The binder covers a face of the SecDF P1 head subdomain from Azorhizobium oxalatiphilum, a surface of beta strands edged by loops. It is an antibody Fv, numbered sequentially along each chain. Nothing here was measured at the bench; structures and outcomes alike are model predictions.

Target sequence: MILPGLLCALTLMTAPARADTVSLAAAKAVALKDPYSGRPAVTVQLTAESRHDLAALTQAHVGGQVEVRVRGRVLVTLAVRDPITSGTFSVAGLSPEEAETLAAELGAGALIEVKTLPPGH

Starting Fv: VH: QVQLVQSGAEVKKPGASVKLSCKASGYTAPDDVIHWVRQAPGQSLEWLGWIILDVDETQYSQKFQDRVTITRDTSARTSYMELSSLRSGDTAVYFCARDADTIEGLDFDYWGKGTLVTVSS VL: DIQMTQSPDSLAVSLGERATINCKSSQSLYNEEIELSYAAWYQQKPGQPPKVLIYWGSIRASGVPDRFSASGSGTDFTLTISSLQAADVAVYYCHQFLSKYATFGQGTKVEIK

A model of the two together, with the target as the first chain:
């Protein structure tokens, strides 16, 4: 039988400062054209570790929102309907120069920061 | 969360036109590509065309380019698809769909529920 | 236009058994820079819109069960359901997104034997 309230798990569960932000590394980032619009996008493949980190974060926050940033810039805010497990995605809405810059930054080791937003945002 | 809300079922006579609507709703700005796809009873998916909501740019299937017009209402985040010179072979469910959010991918991730168009004498 | 040809047109598989669907494109869908192919797989159940299963030729969309997998590059693609469940009875479509003219395979109906 599990002892109530005295368990170390309660202390761990009451740590609301546990990572509400994860830093993700790209294994590959390539500026490609969106096949329909012809507009630039950056297709990103996360490292295996970062894929797992993103999946864990989003699993814990289904029903909430996440904000995706690179070098302090917000790229997108989206609702988490399911854990994000694919590890491959694209960033659209960029100029050719922005797409080349973002791909180069990620290739040079810039991190993708994903921040959870509290419910009700 | 993005939802695509489509207009209600239509019954038309041969030779008439039909205009269907697809409204993107939710917190995310819908500046992605909206596709129109139809499916006749028991048949395969058949692509009609796409529109980019934030600019006045469209692409049409060669099969339908003489009869289909895809438009948008810039303020309402709504795409319209009009099919003219209807014939019985145009009886189908007409879907709208868009690509996933930038984090998830580049392909059809959000689909409307579809609009049944029946063309009969 | 890039043609997508599926085989078989229909497939009957016993519960718990493996289902395999093939798709061939008329030209290569492979991108050497990202090392992925511009192919996707969709599942459609009666009365419902299609649902994406696989992006980029091999990448399972979020929320899709592990029993779904896909492989292939270039022109030959395979969707596999490792252990068929009743919920997997549907029509499956392959799709290419390399060109601005979207095209779909003709569909493969999967049924329980």
């Amino acid at each position: 039988m599990i002892l109530p309230g005295l368990l170390c798990a309660l202390t761990l569960m009451t740590a609301p400062a546990r990572a509400d932000t994860v830093s993700l590394a790209a294994a590959k980032a390539v500026a490609l054209k969106d096949p329909y619009s012809g507009r630039p996008a950056v297709t990103v493949q996360l490292t295996a570790e970062s894929r797992h980190d993103l999946a864990a974060l989003t699993q814990a926050h289904v029903g909430g929102q996440v904000e995706v940033r690179v070098r302090g810039r917000v790229l997108v805010t989206l609702a988490v309907r399911d854990p994000i497990t694919s590890g491959t995605f694209s960033v659209a809405g960029l100029s050719p120069e922005e797409a080349e810059t973002l791909a180069a930054e990620l290739g040079a080791g810039a991190l993708i920061e994903v921040k959870t937003l509290p419910p009700g945002h | 969360q993005v939802q695509l809300v489509q207009s209600g079922a239509e019954v038309k006579k041969p030779g008439a036109s039909v205009k269907l609507s697809c409204k993107a709703s939710g917190y995310t700005a819908p500046d992605d590509v909206i596709h129109w796809v139809r499916q006749a009873p028991g048949q395969s998916l058949e692509w009609l065309g796409w529109i980019i909501l934030d600019v006045d740019e469209t692409q049409y299937s060669q099969k339908f380019q003489d009869r289909v017009t895809i438009t948008r209402d810039t303020s309402a985040r709504t795409s319209y698809m009009e099919l003219s010179s209807l014939r019985s072979g145009d009886t189908a469910v007409y879907f709208c769909a868009r690509d996933a959010d930038t984090i998830e991918g580049l392909d059809f991730d959000y689909w409307g529920k579809g609009t049944l168009v029946t063309v009969s004498s | 236009d890039i043609q997508m040809t599926q085989s078989p047109d229909s497939l009957a598989v016993s519960l718990g058994e493996r289902a395999t669907i093939n798709c061939k494109s008329s030209q290569s869908l492979y991108n050497e820079e990202i090392e992925l192919s511009y192919a996707a797989w969709y599942q459609q159940k009666p009365g419902q819109p299609p649902k994406v299963l696989i992006y980029w030729g091999s990448i399972r969309a979020s929320g899709v069960p592990d029993r779904f997998s896909a492989s292939g590059s270039g022109t030959d693609f395979t969707l596999t359901i490792s252990s068929l469940q009743a919920a997997d009875v549907a029509v499956y479509y392959c799709h290419q997104f390399l060109s601005k003219y979207a095209t779909f395979g003709q569909g493969t109906k999967v049924e329980i034997k």

At the outset, target Tyr36 sits among heavy-chain His35, Trp50 and Phe108 and light-chain His95 and Phe97. CDR-H2 lies by target Ser37 and Arg39, CDR-H3 reaches Leu78, Phe89 and Ser90, and the light chain covers Lys28, Val30, Thr43 and the loop around Thr85. Each variant is built on the best design so far, the incumbent, and compared with it.

The first variant, heavy-chain D31L, replaces a CDR-H1 aspartate that grazes target Arg39. Predicted affinity is essentially unchanged, and the starting design stays. Leucine rests against the arginine, perhaps gaining in contact what it gives up in charge attraction.

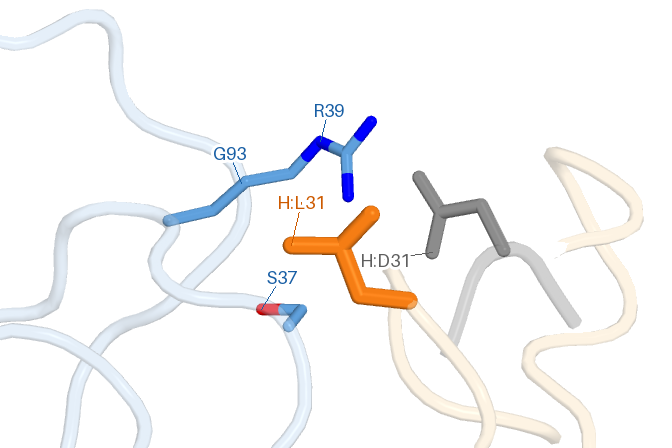
Heavy-chain D31L near target Ser37, Arg39 and Gly93, with the old side chain gray, the new one orange and target residues blue. Throughout, dashed lines are the polar contacts of just the one model drawn; the text follows the consensus of the predictions, so the two can differ.

Heavy-chain I52D + light-chain N31Y alters a CDR-H2 isoleucine lying against target Ser37 and a CDR-L1 asparagine brushing Leu32. Predicted affinity falls sharply. Asp52 forms a salt bridge with target Arg39 and Tyr31 meets Leu32, but light-chain Ile34 loses target Lys28 and Gln45. The bulky tyrosine may be disturbing its own loop.

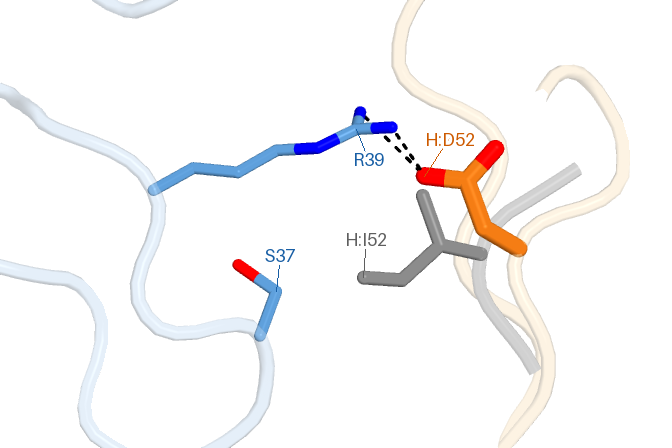
Heavy-chain I52D with target Ser37 and Arg39.

Heavy-chain I52D + T102F pairs the same aspartate with a swap in CDR-H3, where threonine skims target Phe89 and Ser90. Predicted affinity rises, making this the incumbent. Heavy-chain Asp52 and Glu57 both form salt bridges with Arg39, while Phe102 finds no consistent partner in this model. Charge complementarity is a plausible contributor, though neither swap is tested alone.

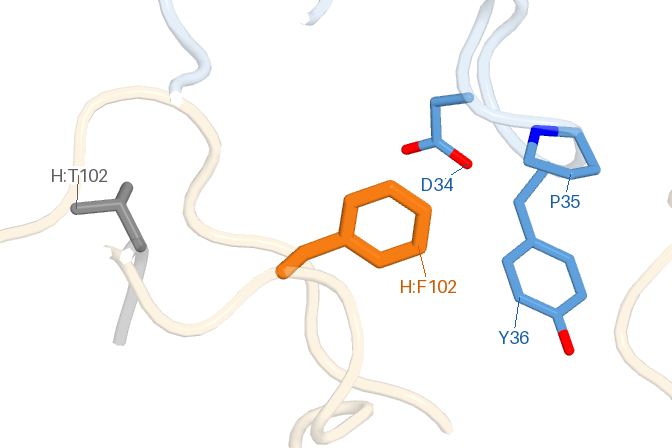
Heavy-chain T102F with target Asp34, Pro35 and Tyr36, the old binder superposed on the new pose.

Heavy-chain D52P + L106V removes that aspartate's bridge to Arg39 and shortens a CDR-H3 leucine that currently has no stable target contact. The pair lowers predicted affinity. Pro52 hardly reaches the arginine, Val106 stays unengaged, and heavy-chain Glu57 loses its bridge as Asp54 gains one. The substitute pairing may be too little compensation.

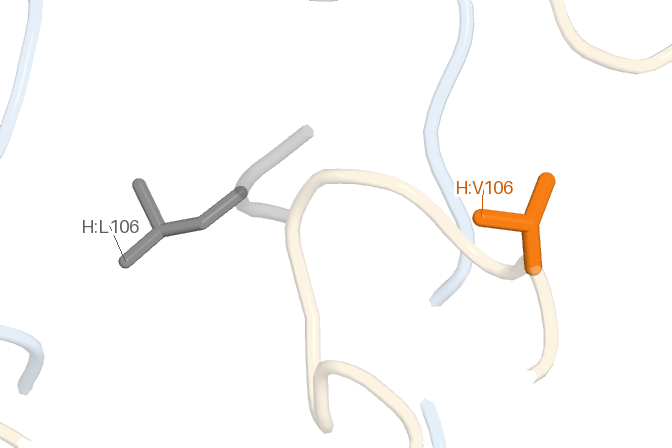
Heavy-chain L106V, the old binder overlaid on the new pose, with no target residue near enough to draw.

Heavy-chain D52W + light-chain N31Y again replaces the aspartate paired with Arg39, along with the asparagine at the edge of target Leu32. There is a steep fall in predicted affinity. Trp52 lies against Arg39 without a salt bridge, Tyr31 contacts target Val30 and Leu32, and the pose shifts. Both Tyr31 variants fare badly, which casts suspicion on it without isolating it.

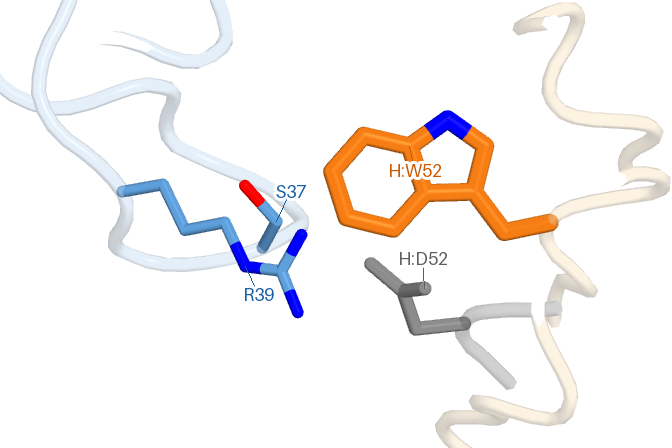
Heavy-chain D52W beside target Ser37 and Arg39.

Heavy-chain V33L lengthens a CDR-H1 valine in marginal contact with target Arg39. Predicted affinity rises, and the swap joins the incumbent. Leucine comes just within reach of target Tyr36 and Ser37 as well. It may fill space beside that loop, though such light contacts explain little.

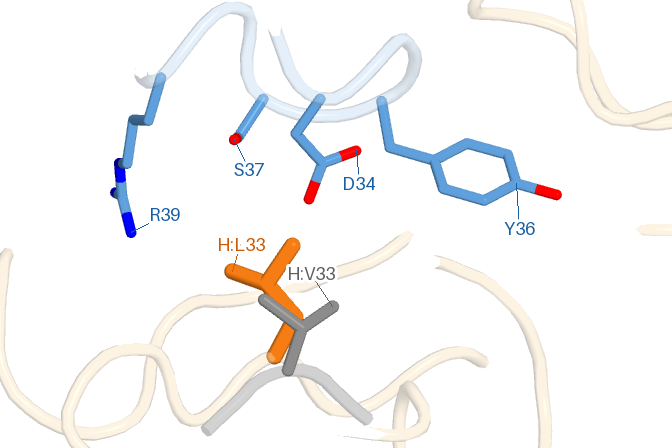
Heavy-chain V33L with target Asp34, Tyr36, Ser37 and Arg39.

In light-chain L36I + R60T, the CDR-L1 leucine rests on target Gln45 and the CDR-L2 arginine only skirts Ser86. Predicted affinity falls a long way. Ile36 keeps just a faint contact with Gln45, and Thr60 remains peripheral. These differences hardly account for the loss; the beta-branched replacements might alter loop shape.

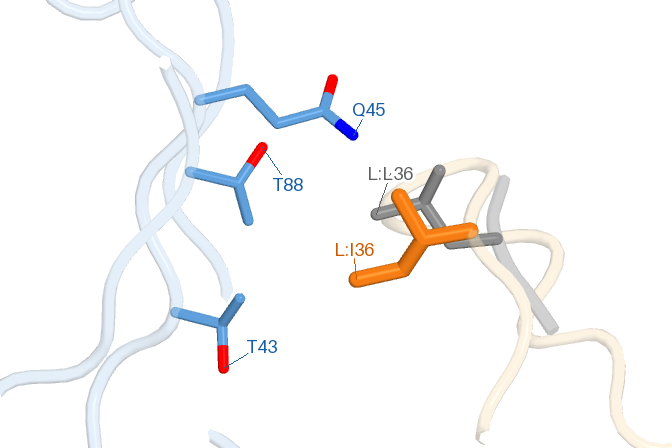
Light-chain L36I near target Thr43, Gln45 and Thr88.

Heavy-chain D31N neutralizes the aspartate on the fringe of target Arg39, Ala92 and Gly93. Predicted affinity holds about level, so the incumbent stands. Asparagine still grazes Arg39 and Gly93. Together with the leucine result, this suggests the charge here is dispensable.

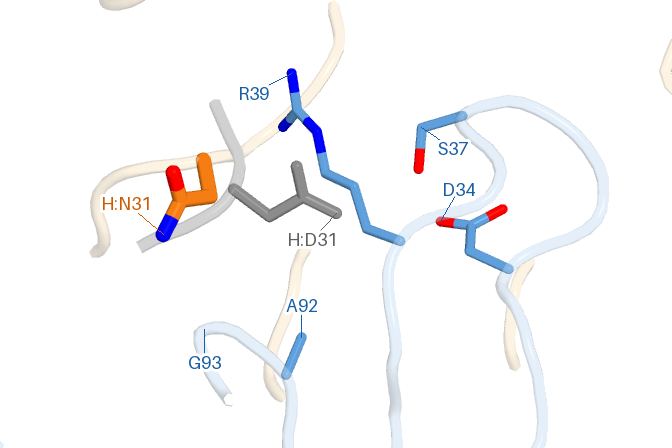
Heavy-chain D31N among target Ser37, Arg39, Ala92 and Gly93.

Light-chain E33F + S62I changes a glutamate lying against target Val30 and a serine hydrogen-bonded to the Thr85 backbone. Down goes predicted affinity, by a wide margin. The model cannot place this variant reliably, so its contacts are unknown. Isoleucine cannot supply the hydroxyl's bond, but either swap could be responsible.

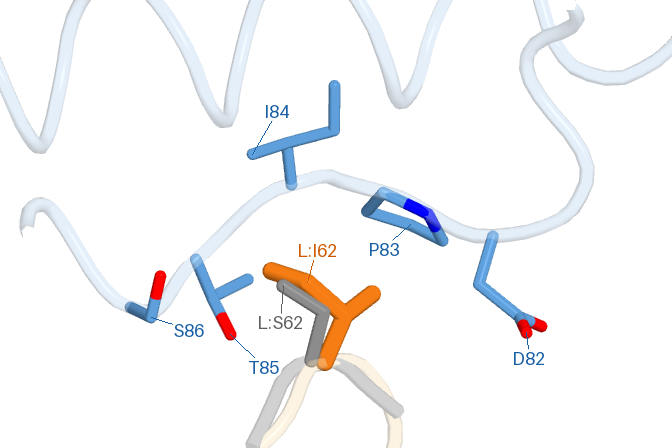
Light-chain S62I by target Asp82 through Ser86, the variant superposed on the earlier design's pose.

Heavy-chain L33V + F102H restores the valine beside the Tyr36 loop and replaces Phe102, which in the incumbent's model now nestles among target Val68, Val76, Leu78, Phe89 and Val91, its backbone bonded to Ser90. Predicted affinity falls. His102 retains only a glancing contact with Ser90, and Val33 only with Arg39. A polar ring probably suits that greasy patch poorly, but undoing the helpful V33L could itself explain the fall.

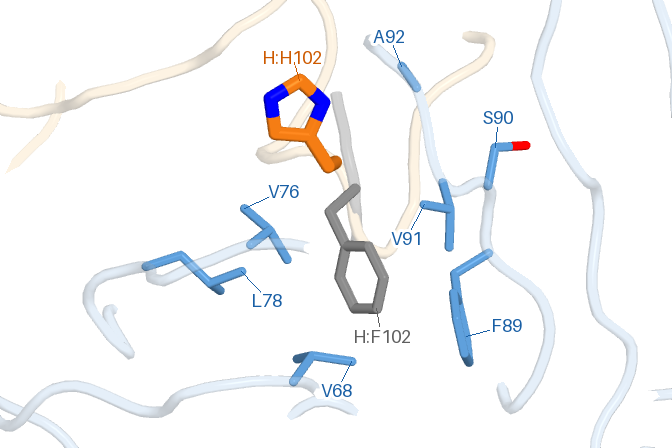
Heavy-chain F102H with target Val68, Val76, Leu78, Phe89 and Val91.

Heavy-chain P30N + I103S exchanges a CDR-H1 proline with no lasting target contact and a CDR-H3 isoleucine lightly touching target Ile84 and Phe89. Up goes predicted affinity, and both swaps carry forward. Asn30 stays clear of the target, Ser103 makes a backbone-to-backbone hydrogen bond with Ser90, and heavy-chain Glu104 settles against Ser86. A smaller side chain may let the loop approach that strand, although Asn30 could contribute indirectly.

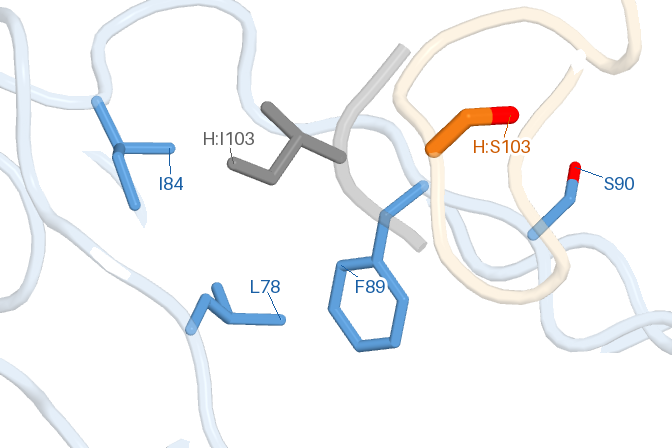
Heavy-chain I103S near target Leu78, Ile84, Phe89 and Ser90.

Heavy-chain L106P acts on the leucine that now leans against target Ser90. The result is a fall in predicted affinity. Proline contacts target Pro35 instead, heavy-chain Trp50 and Asp107 lose their hydrogen bonds to Tyr36, and heavy-chain Tyr110 gains one to Arg81. The rigid ring likely reshapes CDR-H3 around the target's tyrosine.

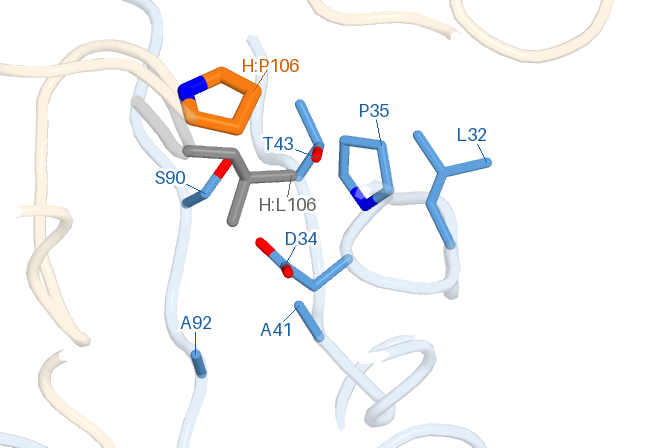
Heavy-chain L106P with target Pro35, Thr43, Ser90 and Ala92.

Heavy-chain L33Y + light-chain S62K enlarges the leucine bordering target Tyr36, Ser37 and Arg39, and the serine bonded to Thr85. Predicted affinity falls heavily. Tyr33 hydrogen-bonds to Arg39 and Lys62 lies against target Asp82, but the Thr85 bond is gone and heavy-chain Phe102 loses Val68 and Val91. The added bulk may unseat CDR-H3.

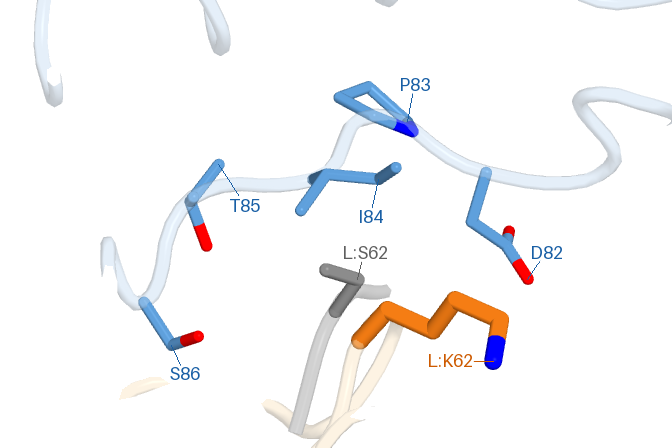
Light-chain S62K beside target Asp82 through Ser86.

Heavy-chain L106P + light-chain L98F revisits the leucine on target Ser90 and adds a CDR-L3 swap where leucine skims Pro35. This too lowers predicted affinity. Both new residues touch the target only lightly, and heavy-chain Asp107 again loses its bond to Tyr36. The proline probably suffices to explain it.

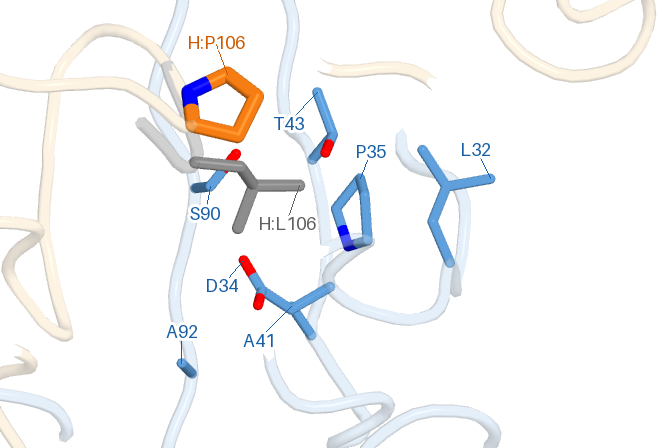
Heavy-chain L106P near target Asp34, Pro35 and Ser90.

The best design overall carries heavy-chain P30N + V33L + I52D + T102F + I103S with the original light chain. Its predicted affinity is far above that of the start, and its interface is modelled with confidence.

Final Fv: VH: QVQLVQSGAEVKKPGASVKLSCKASGYTANDDLIHWVRQAPGQSLEWLGWIDLDVDETQYSQKFQDRVTITRDTSARTSYMELSSLRSGDTAVYFCARDADFSEGLDFDYWGKGTLVTVSS VL: DIQMTQSPDSLAVSLGERATINCKSSQSLYNEEIELSYAAWYQQKPGQPPKVLIYWGSIRASGVPDRFSASGSGTDFTLTISSLQAADVAVYYCHQFLSKYATFGQGTKVEIK

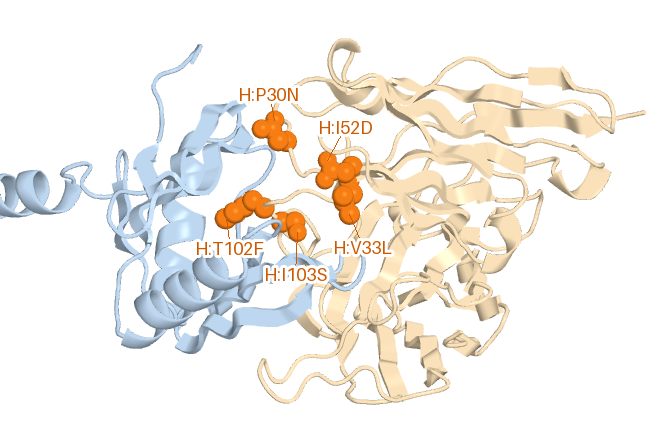
The final complex, target pale blue and binder pale orange, with side chains that differ from the start as orange spheres.

The predictions favor keeping target Tyr36 enclosed by aromatic side chains, with hydrogen bonds from heavy-chain Trp50 and Asp107 and light-chain His95. They favor acids at heavy-chain 52 and 57 facing Arg39, leucine at 33, phenylalanine at 102 for the hydrophobic patch around Leu78 and Phe89, and a small residue at 103 with its backbone paired to Ser90. Of the retained swaps, only V33L is tested alone. Heavy-chain 31 appears tolerant, whereas 106 is better left as leucine than made proline.

On the light chain, the models favor the existing contacts: Glu35 with target Lys28, Leu36 with Gln45, and the small hydroxyl of Ser62 with Thr85. Extra bulk at light-chain 31, 33 or 62 looks best avoided, though each was tried only alongside another swap.